# Designing a nanobody against a bacterial DUF1330 protein

A lone histidine sits at one end of the binding site on this bacterial DUF1330 domain-containing protein. Around it lies a mostly helical surface that mixes nonpolar side chains with glutamates and glutamines.

Target sequence: MQVSNAVNPTQEQLQKFLASDFTGPVAMLNLLKFNTSAAYADGRETDLTGQQAYALYGQQMAPFVFSNGGKLLYSGSAEFTMLGEVEQLWDAVAIMEYPSKEAFVEIVAQPEVHKFAVHREAGLEGQLLIATSQNV

Starting nanobody (VHH): EVQLVESGGGQVETGGSLRLSCQASGSVSGIVVMAWFRQRPGKEREFVATINKFTGSITYGSSVKGRFTISRDNAKSTVYLQMNSLKPEDTAVYYCYAGQVGSQSWGQGTQVTVSS

The predicted pose of the binder on its target:
Amino acid sequence: MQVSNAVNPTQEQLQKFLASDFTGPVAMLNLLKFNTSAAYADGRETDLTGQQAYALYGQQMAPFVFSNGGKLLYSGSAEFTMLGEVEQLWDAVAIMEYPSKEAFVEIVAQPEVHKFAVHREAGLEGQLLIATSQNV
Amino acid sequence: EVQLVESGGGQVETGGSLRLSCQASGSVSGIVVMAWFRQRPGKEREFVATINKFTGSITYGSSVKGRFTISRDNAKSTVYLQMNSLKPEDTAVYYCYAGQVGSQSWGQGTQVTVSS
Repeated sequence: MQVSNAVNPTQEQLQKFLASDFTGPVAMLNLLKFNTSAAYADGRETDLTGQQAYALYGQQMAPFVFSNGGKLLYSGSAEFTMLGEVEQLWDAVAIMEYPSKEAFVEIVAQPEVHKFAVHREAGLEGQLLIATSQNV
Repeated sequence: EVQLVESGGGQVETGGSLRLSCQASGSVSGIVVMAWFRQRPGKEREFVATINKFTGSITYGSSVKGRFTISRDNAKSTVYLQMNSLKPEDTAVYYCYAGQVGSQSWGQGTQVTVSS
């Protein structure tokens, strides 16, 4: 099994996700890997770490998601690979629930999110984003 | 990259109607939502209406609900805003918006003026 982090989904991934038979609330599992230092696309100078820049995104994104029907289910630091192997462990785990797959894509496509996303892009080396349905 | 071109703005009397159009071109297959925003004089840009490209789901701003209708023609990559029962408070520059995961595009705007 090969793993490759990314920052944004491909068009094919998005189309397949929306076309799937999956219905109901979606819990998005984020496995986040941060840059050591923040790297803004506009070239601004900063003392922020990648994690600190990503936190600026999270501080704005979370209330926006909550006001659009989402909620934070889990947030934590990745400390240790207890079983299995990965070339480099992710730095953090977050699980955000959205009312539906359609709500997720509508929310993240809003102009407010693109404004916040400059901080995400500065802080995030890459991630996995895995859509799940809750069993419990 | 997506380019958006609005049309259909103009001057109309209170109670009148206008239909705005926005045609998208370029990499249109990645568009998730298309929307209309407006900027009234001295105010910040505000949400008017949105339509999800895949589901057809529609949402309106509270000040326009019942008076404005958003629709689309996927074959022409075009969205429309039918504006009925116009009020002087609807005077604004209307902007077309196309949202993608990871990118966005704005049109240049079209002026709508509603006279008393």

Residues are numbered sequentially along each chain, not by an antibody scheme. Every structure and outcome here comes from a computer prediction, and none from an experiment.

At the start, the binder's CDR1 rests on the target's Val105, Glu106 and Ala109, and CDR2 meets target Leu18, Glu102 and Glu106. CDR3 spans target Pro9, Leu14, Val108, Ala109, Pro111 and His114, while the binder's framework residues Phe37 and Trp106 also touch that Pro111. Each variant is built from the current lead, the best design so far, and compared with it.

## Variant 1

What does Y97M do in CDR3?

Result: Computed binding goes down, and the starting design remains the current lead. The binder's Tyr97 lies against target Pro111 and hydrogen-bonds to the backbone of target Ala109. With methionine, the complex cannot be placed reliably, so its new contacts are unknown. Aromatic rings stack well on proline, and a flexible chain may be a poor substitute.

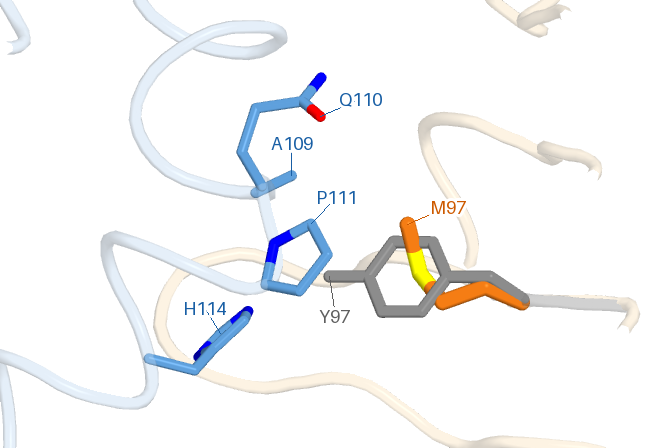
Y97M, overlaid on the earlier pose near target Ala109, Gln110, Pro111 and His114, with the old side chain gray, the new one orange and target residues blue. These views use one predicted model apiece and draw its polar contacts as dashes; the description keeps to bonds found in a majority of the models.

## Variant 2

How does N52L+Q100L+V101L, spanning CDR2 and CDR3, fare?

Result: Predicted affinity increases, and this variant becomes the current lead. The binder's Leu52 lies against target Glu106 without the hydrogen bond that asparagine makes. Its Leu100 only grazes target Ala109 and His114, losing the backbone hydrogen bond to the histidine. Its Leu101 meets target Leu14 and Val105, whereas valine meets Pro9, Leu14 and Val108.

The pose also shifts. Binder Phe54 gains packing on target Glu102 and Glu106 and a backbone hydrogen bond to the latter, while binder Val32 leaves target Ala109. This comparison cannot credit any single mutation.

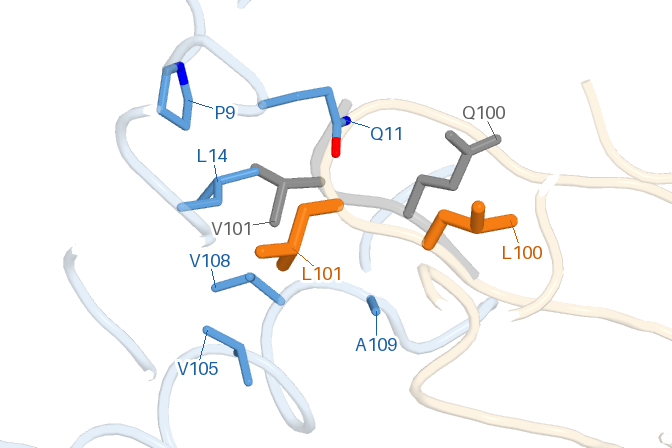
V101L and Q100L near target Pro9, Gln11, Leu14, Val105, Val108 and Ala109.

## Variant 3

What follows from L101V, which returns this CDR3 position to valine?

Result: The variant is predicted to bind much more tightly and takes over as the current lead, keeping N52L and Q100L. The binder's Val101 holds on to target Leu14 and Val105 and adds Pro9 and Val108. Binder Val32 regains target Ala109, binder Thr55 settles against target Glu106, and binder Leu100 forms a backbone hydrogen bond to target His114. The shorter side chain seems to fit this nonpolar patch better, letting the loops sit closer.

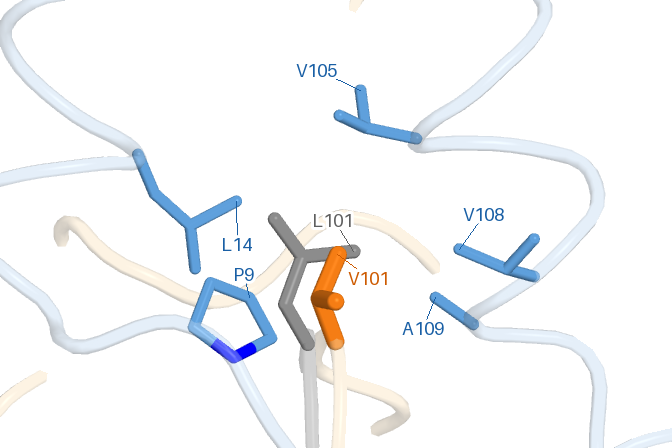
L101V near target Pro9, Leu14, Val105, Val108 and Ala109.

## Variant 4

What is the effect of V33M in CDR1?

Result: Computed binding goes down sharply, so the mutation is dropped. In the current lead, the binder's Val33 sits against target Ala109 and Gln110, which methionine merely brushes. Binder Val32 also loses target Ala109, and binder Thr55 loses its packing on target Glu106. The longer chain probably disturbs a close fit.

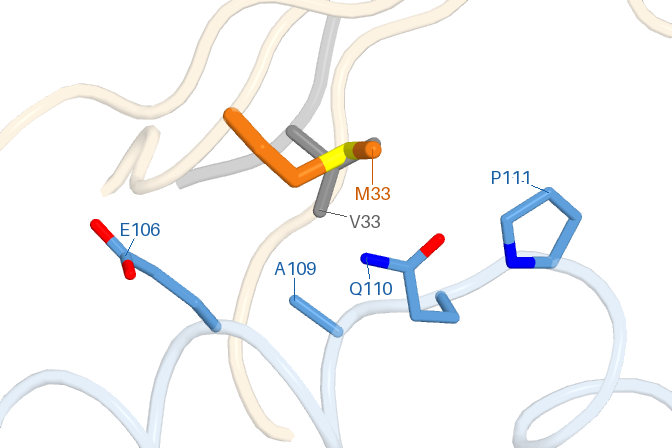
V33M near target Glu106, Ala109, Gln110 and Pro111.

## Variant 5

How does Y97V in CDR3 compare with the current lead?

Result: Predicted affinity decreases, and the binder keeps Tyr97. Valine still touches target Pro111 but cannot hydrogen-bond to the backbone of target Ala109. Binder Val33 picks up target Pro111, while binder Phe54 loses target Val105. Like methionine, valine lacks both the ring and the hydroxyl, so either loss could matter.

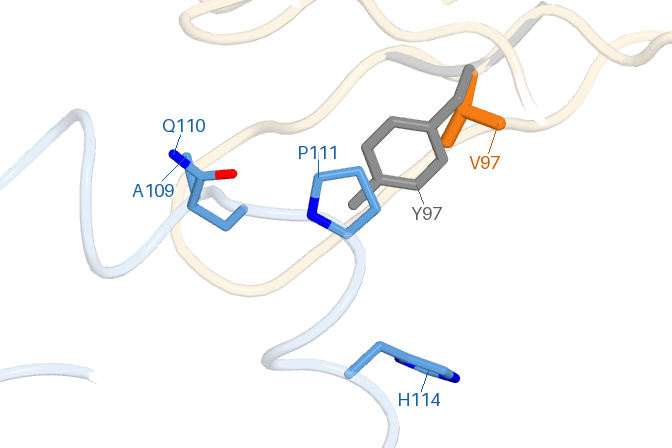
Y97V near target Ala109, Gln110, Pro111 and His114.

## Variant 6

What happens with F54K in CDR2?

Result: The mutation is computed to be strongly unfavorable and is discarded. The binder's Phe54 covers target Leu18, Glu102, Val105 and Glu106, with a backbone hydrogen bond to the last. The lysine variant yields no trustworthy pose. Although glutamates are nearby, a positive charge apparently cannot replace a broad ring lying on nonpolar atoms.

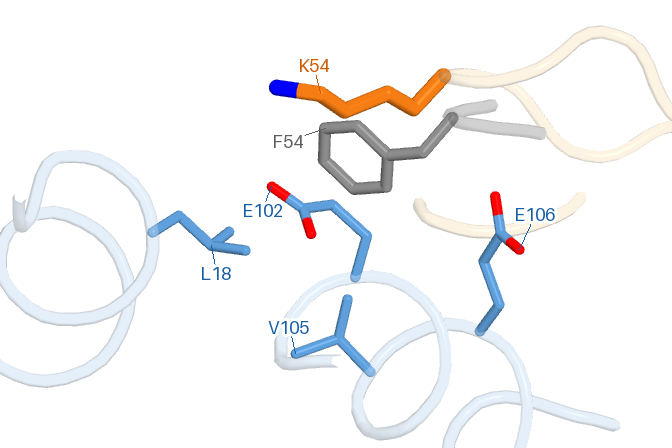
F54K, overlaid on the earlier pose near target Leu18, Glu102, Val105 and Glu106.

## Variant 7

What does V33Q do in CDR1?

Result: The variant is predicted to bind much more weakly, and the current lead stands. Glutamine keeps valine's contact with target Gln110 but loses target Ala109. Since nonpolar methionine and polar glutamine both fare badly, length or shape is a likelier cause than polarity alone.

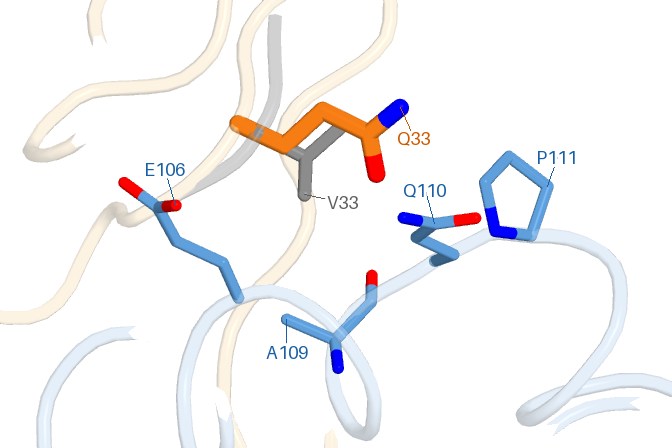
V33Q near target Glu106, Ala109, Gln110 and Pro111.

## Variant 8

How does L100Y+G102V+Q104T, all in CDR3, fare?

Result: Computed binding goes down, and none of these mutations is kept. The binder's Tyr100 preserves the backbone hydrogen bond to target His114, and its Thr104 rests on that histidine as glutamine does. Binder Val102 presses on target Asn8 and Pro9, whereas glycine only skims Asn8 and His114.

Meanwhile, binder Val101 loses target Pro9, and binder Tyr97 loses its hydrogen bond to target Ala109. The added bulk at 102 may displace its neighbor, but the mutations cannot be judged separately.

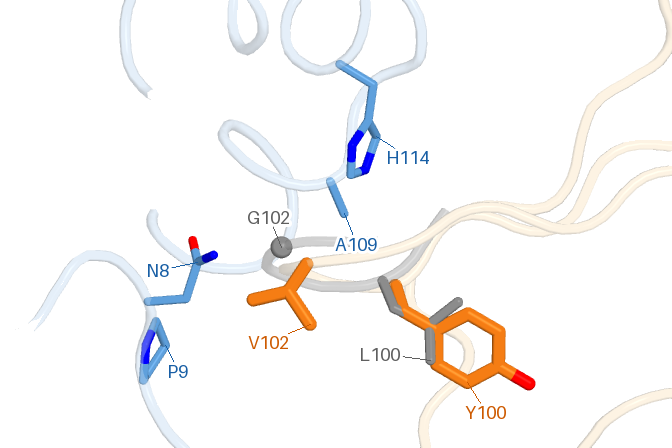
L100Y and G102V near target Asn8, Pro9, Ala109 and His114.

## Variant 9

What comes of Q104E in CDR3?

Result: Predicted affinity increases, making this the current lead. The binder's Glu104 lies against target His114 just as glutamine does, and binder Tyr97 loses its hydrogen bond to target Ala109. The contacts therefore do not explain the gain. One possibility is that a negative charge suits the histidine, which can carry a positive one.

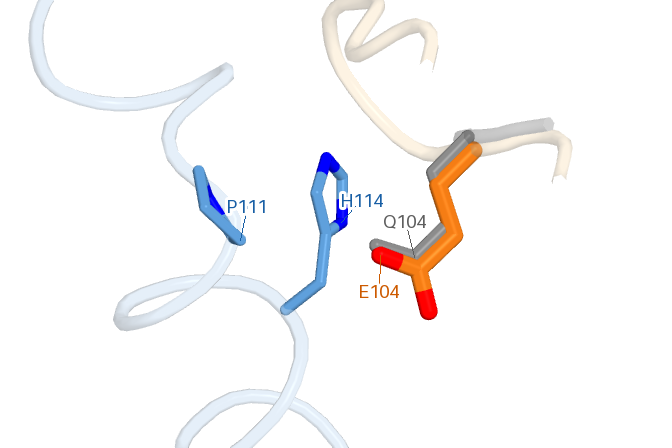
Q104E near target Pro111 and His114.

## Variant 10

What does E104D do at the same position?

Result: Computed binding is about the same, so the binder keeps Glu104. Aspartate also rests on target His114 despite being a carbon shorter. This fits the idea that charge matters more here than reach.

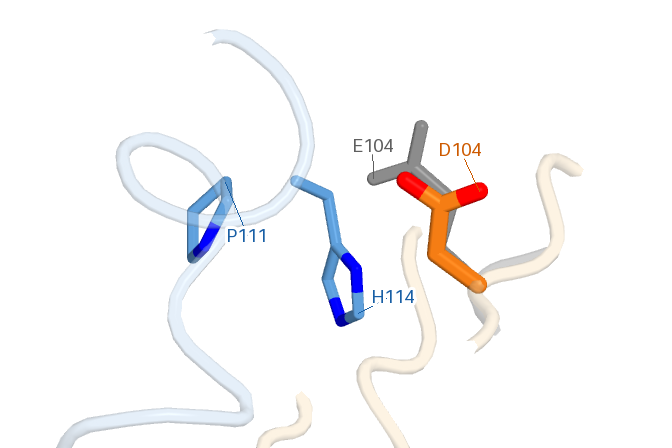
E104D near target Pro111 and His114.

## Variant 11

What follows from L52N, which returns this CDR2 position to asparagine?

Result: Predicted affinity decreases steeply, and Leu52 stays in the binder. Asparagine restores a hydrogen bond to target Glu106, and others form from binder Ser29 to target Gln15 and from binder Tyr97 to target Ala109. However, binder Val33 loses target Ala109 and Gln110, and binder Phe54 loses its backbone hydrogen bond to target Glu106.

This reversal isolates leucine's contribution, which probably lies in supporting a pose that suits its neighbors. Extra hydrogen bonds do not guarantee a better predicted interface.

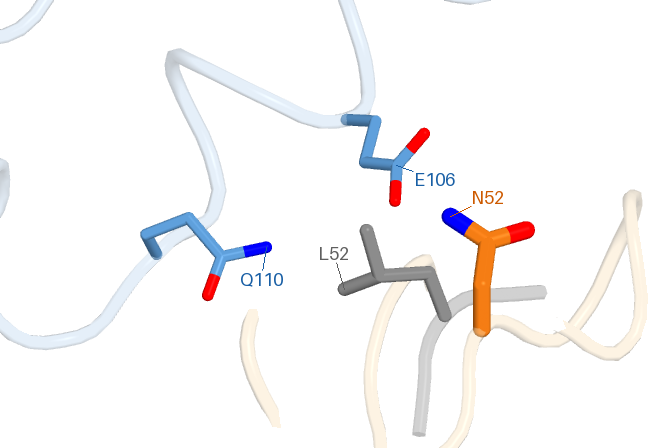
L52N near target Glu106 and Gln110.

## Variant 12

What is the effect of K53R in CDR2?

Result: Predicted affinity is essentially unchanged, and the mutation is not adopted. Both side chains are positive, and both make only glancing contact with target Glu106, so the swap changes little at the interface.

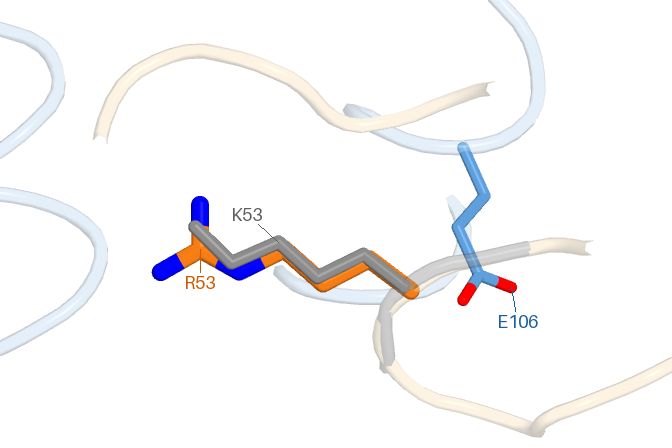
K53R near target Glu106.

## Variant 13

How does Y97F+G102L+S103H, all in CDR3, fare?

Result: The combination is computed to be strongly unfavorable and is set aside. The binder's Phe97 stays on target Pro111, and its Leu102 now presses on target Asn8 and Pro9. Binder His103 hardly reaches target His114, losing the backbone hydrogen bond that serine makes.

Binder Val101 again loses target Pro9, and binder Thr55 loses its packing on target Glu106. The binder gains packing from Val33 and a backbone hydrogen bond from Lys53, both to target Glu106, plus a hydrogen bond from Glu104 to target His114, but these do not compensate. Crowding at 102 is again plausible, though no mutation is isolated.

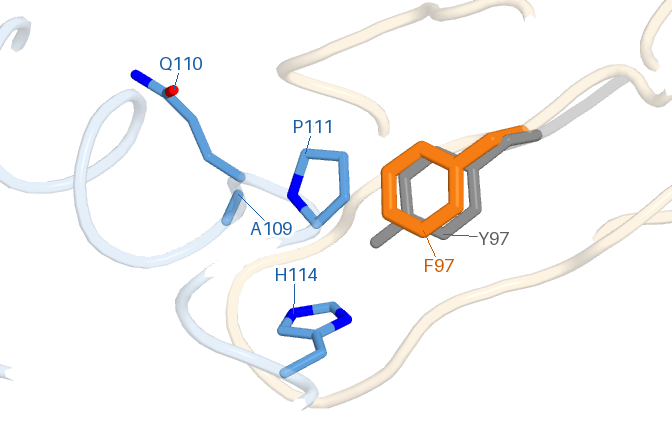
Y97F near target Ala109, Gln110, Pro111 and His114.

## Variant 14

What does S29D do in CDR1?

Result: Computed binding holds roughly steady, and the current lead is retained. The binder's Ser29 only brushes target Gln15, and aspartate makes no lasting contact. This position appears too peripheral for the charge to matter.

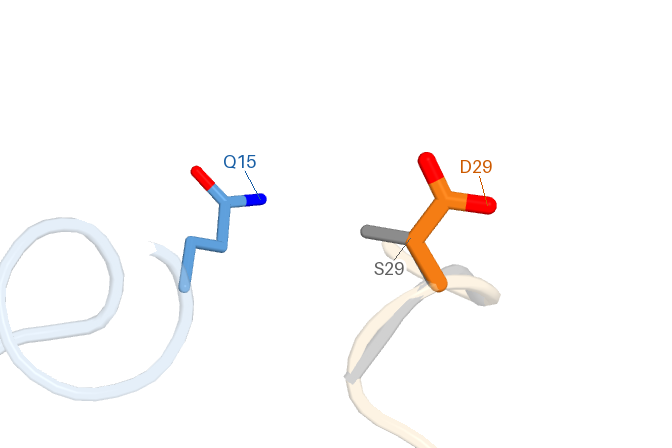
S29D near target Gln15.

## Variant 15

What happens with G30N in CDR1?

Result: The mutation is computed to be about neutral and is not kept. The binder's Gly30 scarcely meets target Gln11, while asparagine lies against it and forms a hydrogen bond. Such a bond at the rim may simply replace one with water.

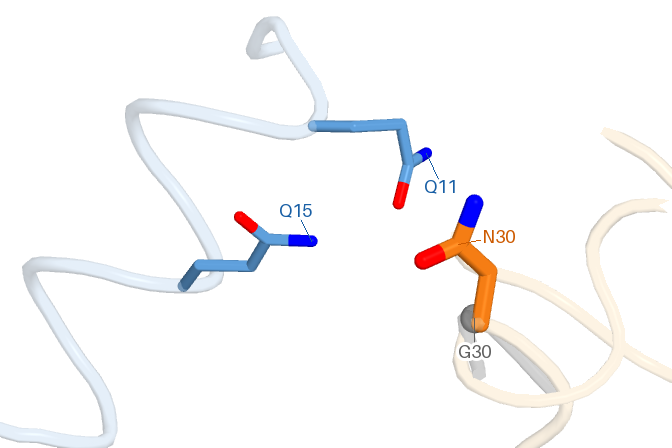
G30N near target Gln11 and Gln15.

## The final design

The best design is variant 9, which differs from the start by N52L+Q100L+Q104E. It is predicted to bind much more tightly than the starting nanobody, with a confidently modelled interface. Q100L is never tested alone, so its share is unknown.

Final sequence: EVQLVESGGGQVETGGSLRLSCQASGSVSGIVVMAWFRQRPGKEREFVATILKFTGSITYGSSVKGRFTISRDNAKSTVYLQMNSLKPEDTAVYYCYAGLVGSESWGQGTQVTVSS

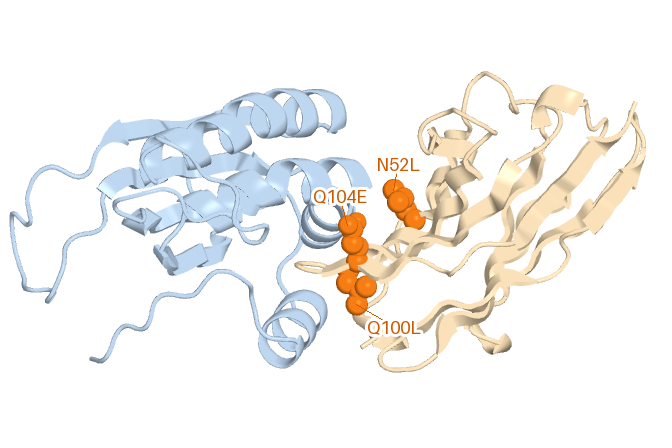
The final complex, with the target pale blue, the binder pale orange and side chains that differ from the start as orange spheres.

## What this target wants from a binder

The predictions favor compact valines at binder position 101, against target Pro9, Leu14, Val105 and Val108, and at 33, against target Ala109 and Gln110. Binder Val32 adds packing on target Val105, Glu106 and Ala109.

They also favor aromatic rings: binder Phe54 across target Leu18, Glu102, Val105 and Glu106, and binder Tyr97 on target Pro111, which binder Phe37 also touches. At target Glu106, they prefer leucine to asparagine at binder position 52, with hydrogen bonds coming from binder Thr55 and the backbone of Phe54. At target His114, they favor an acidic side chain at binder position 104, alongside backbone hydrogen bonds from 100 and 103.

In the binder, the predictions argue against longer side chains at 33 and 101, lysine at 54, and methionine or valine at 97. Bulk at 102 is suspect, though it appears only in combinations. The swaps tried at 29, 30 and 53 make little difference to computed binding.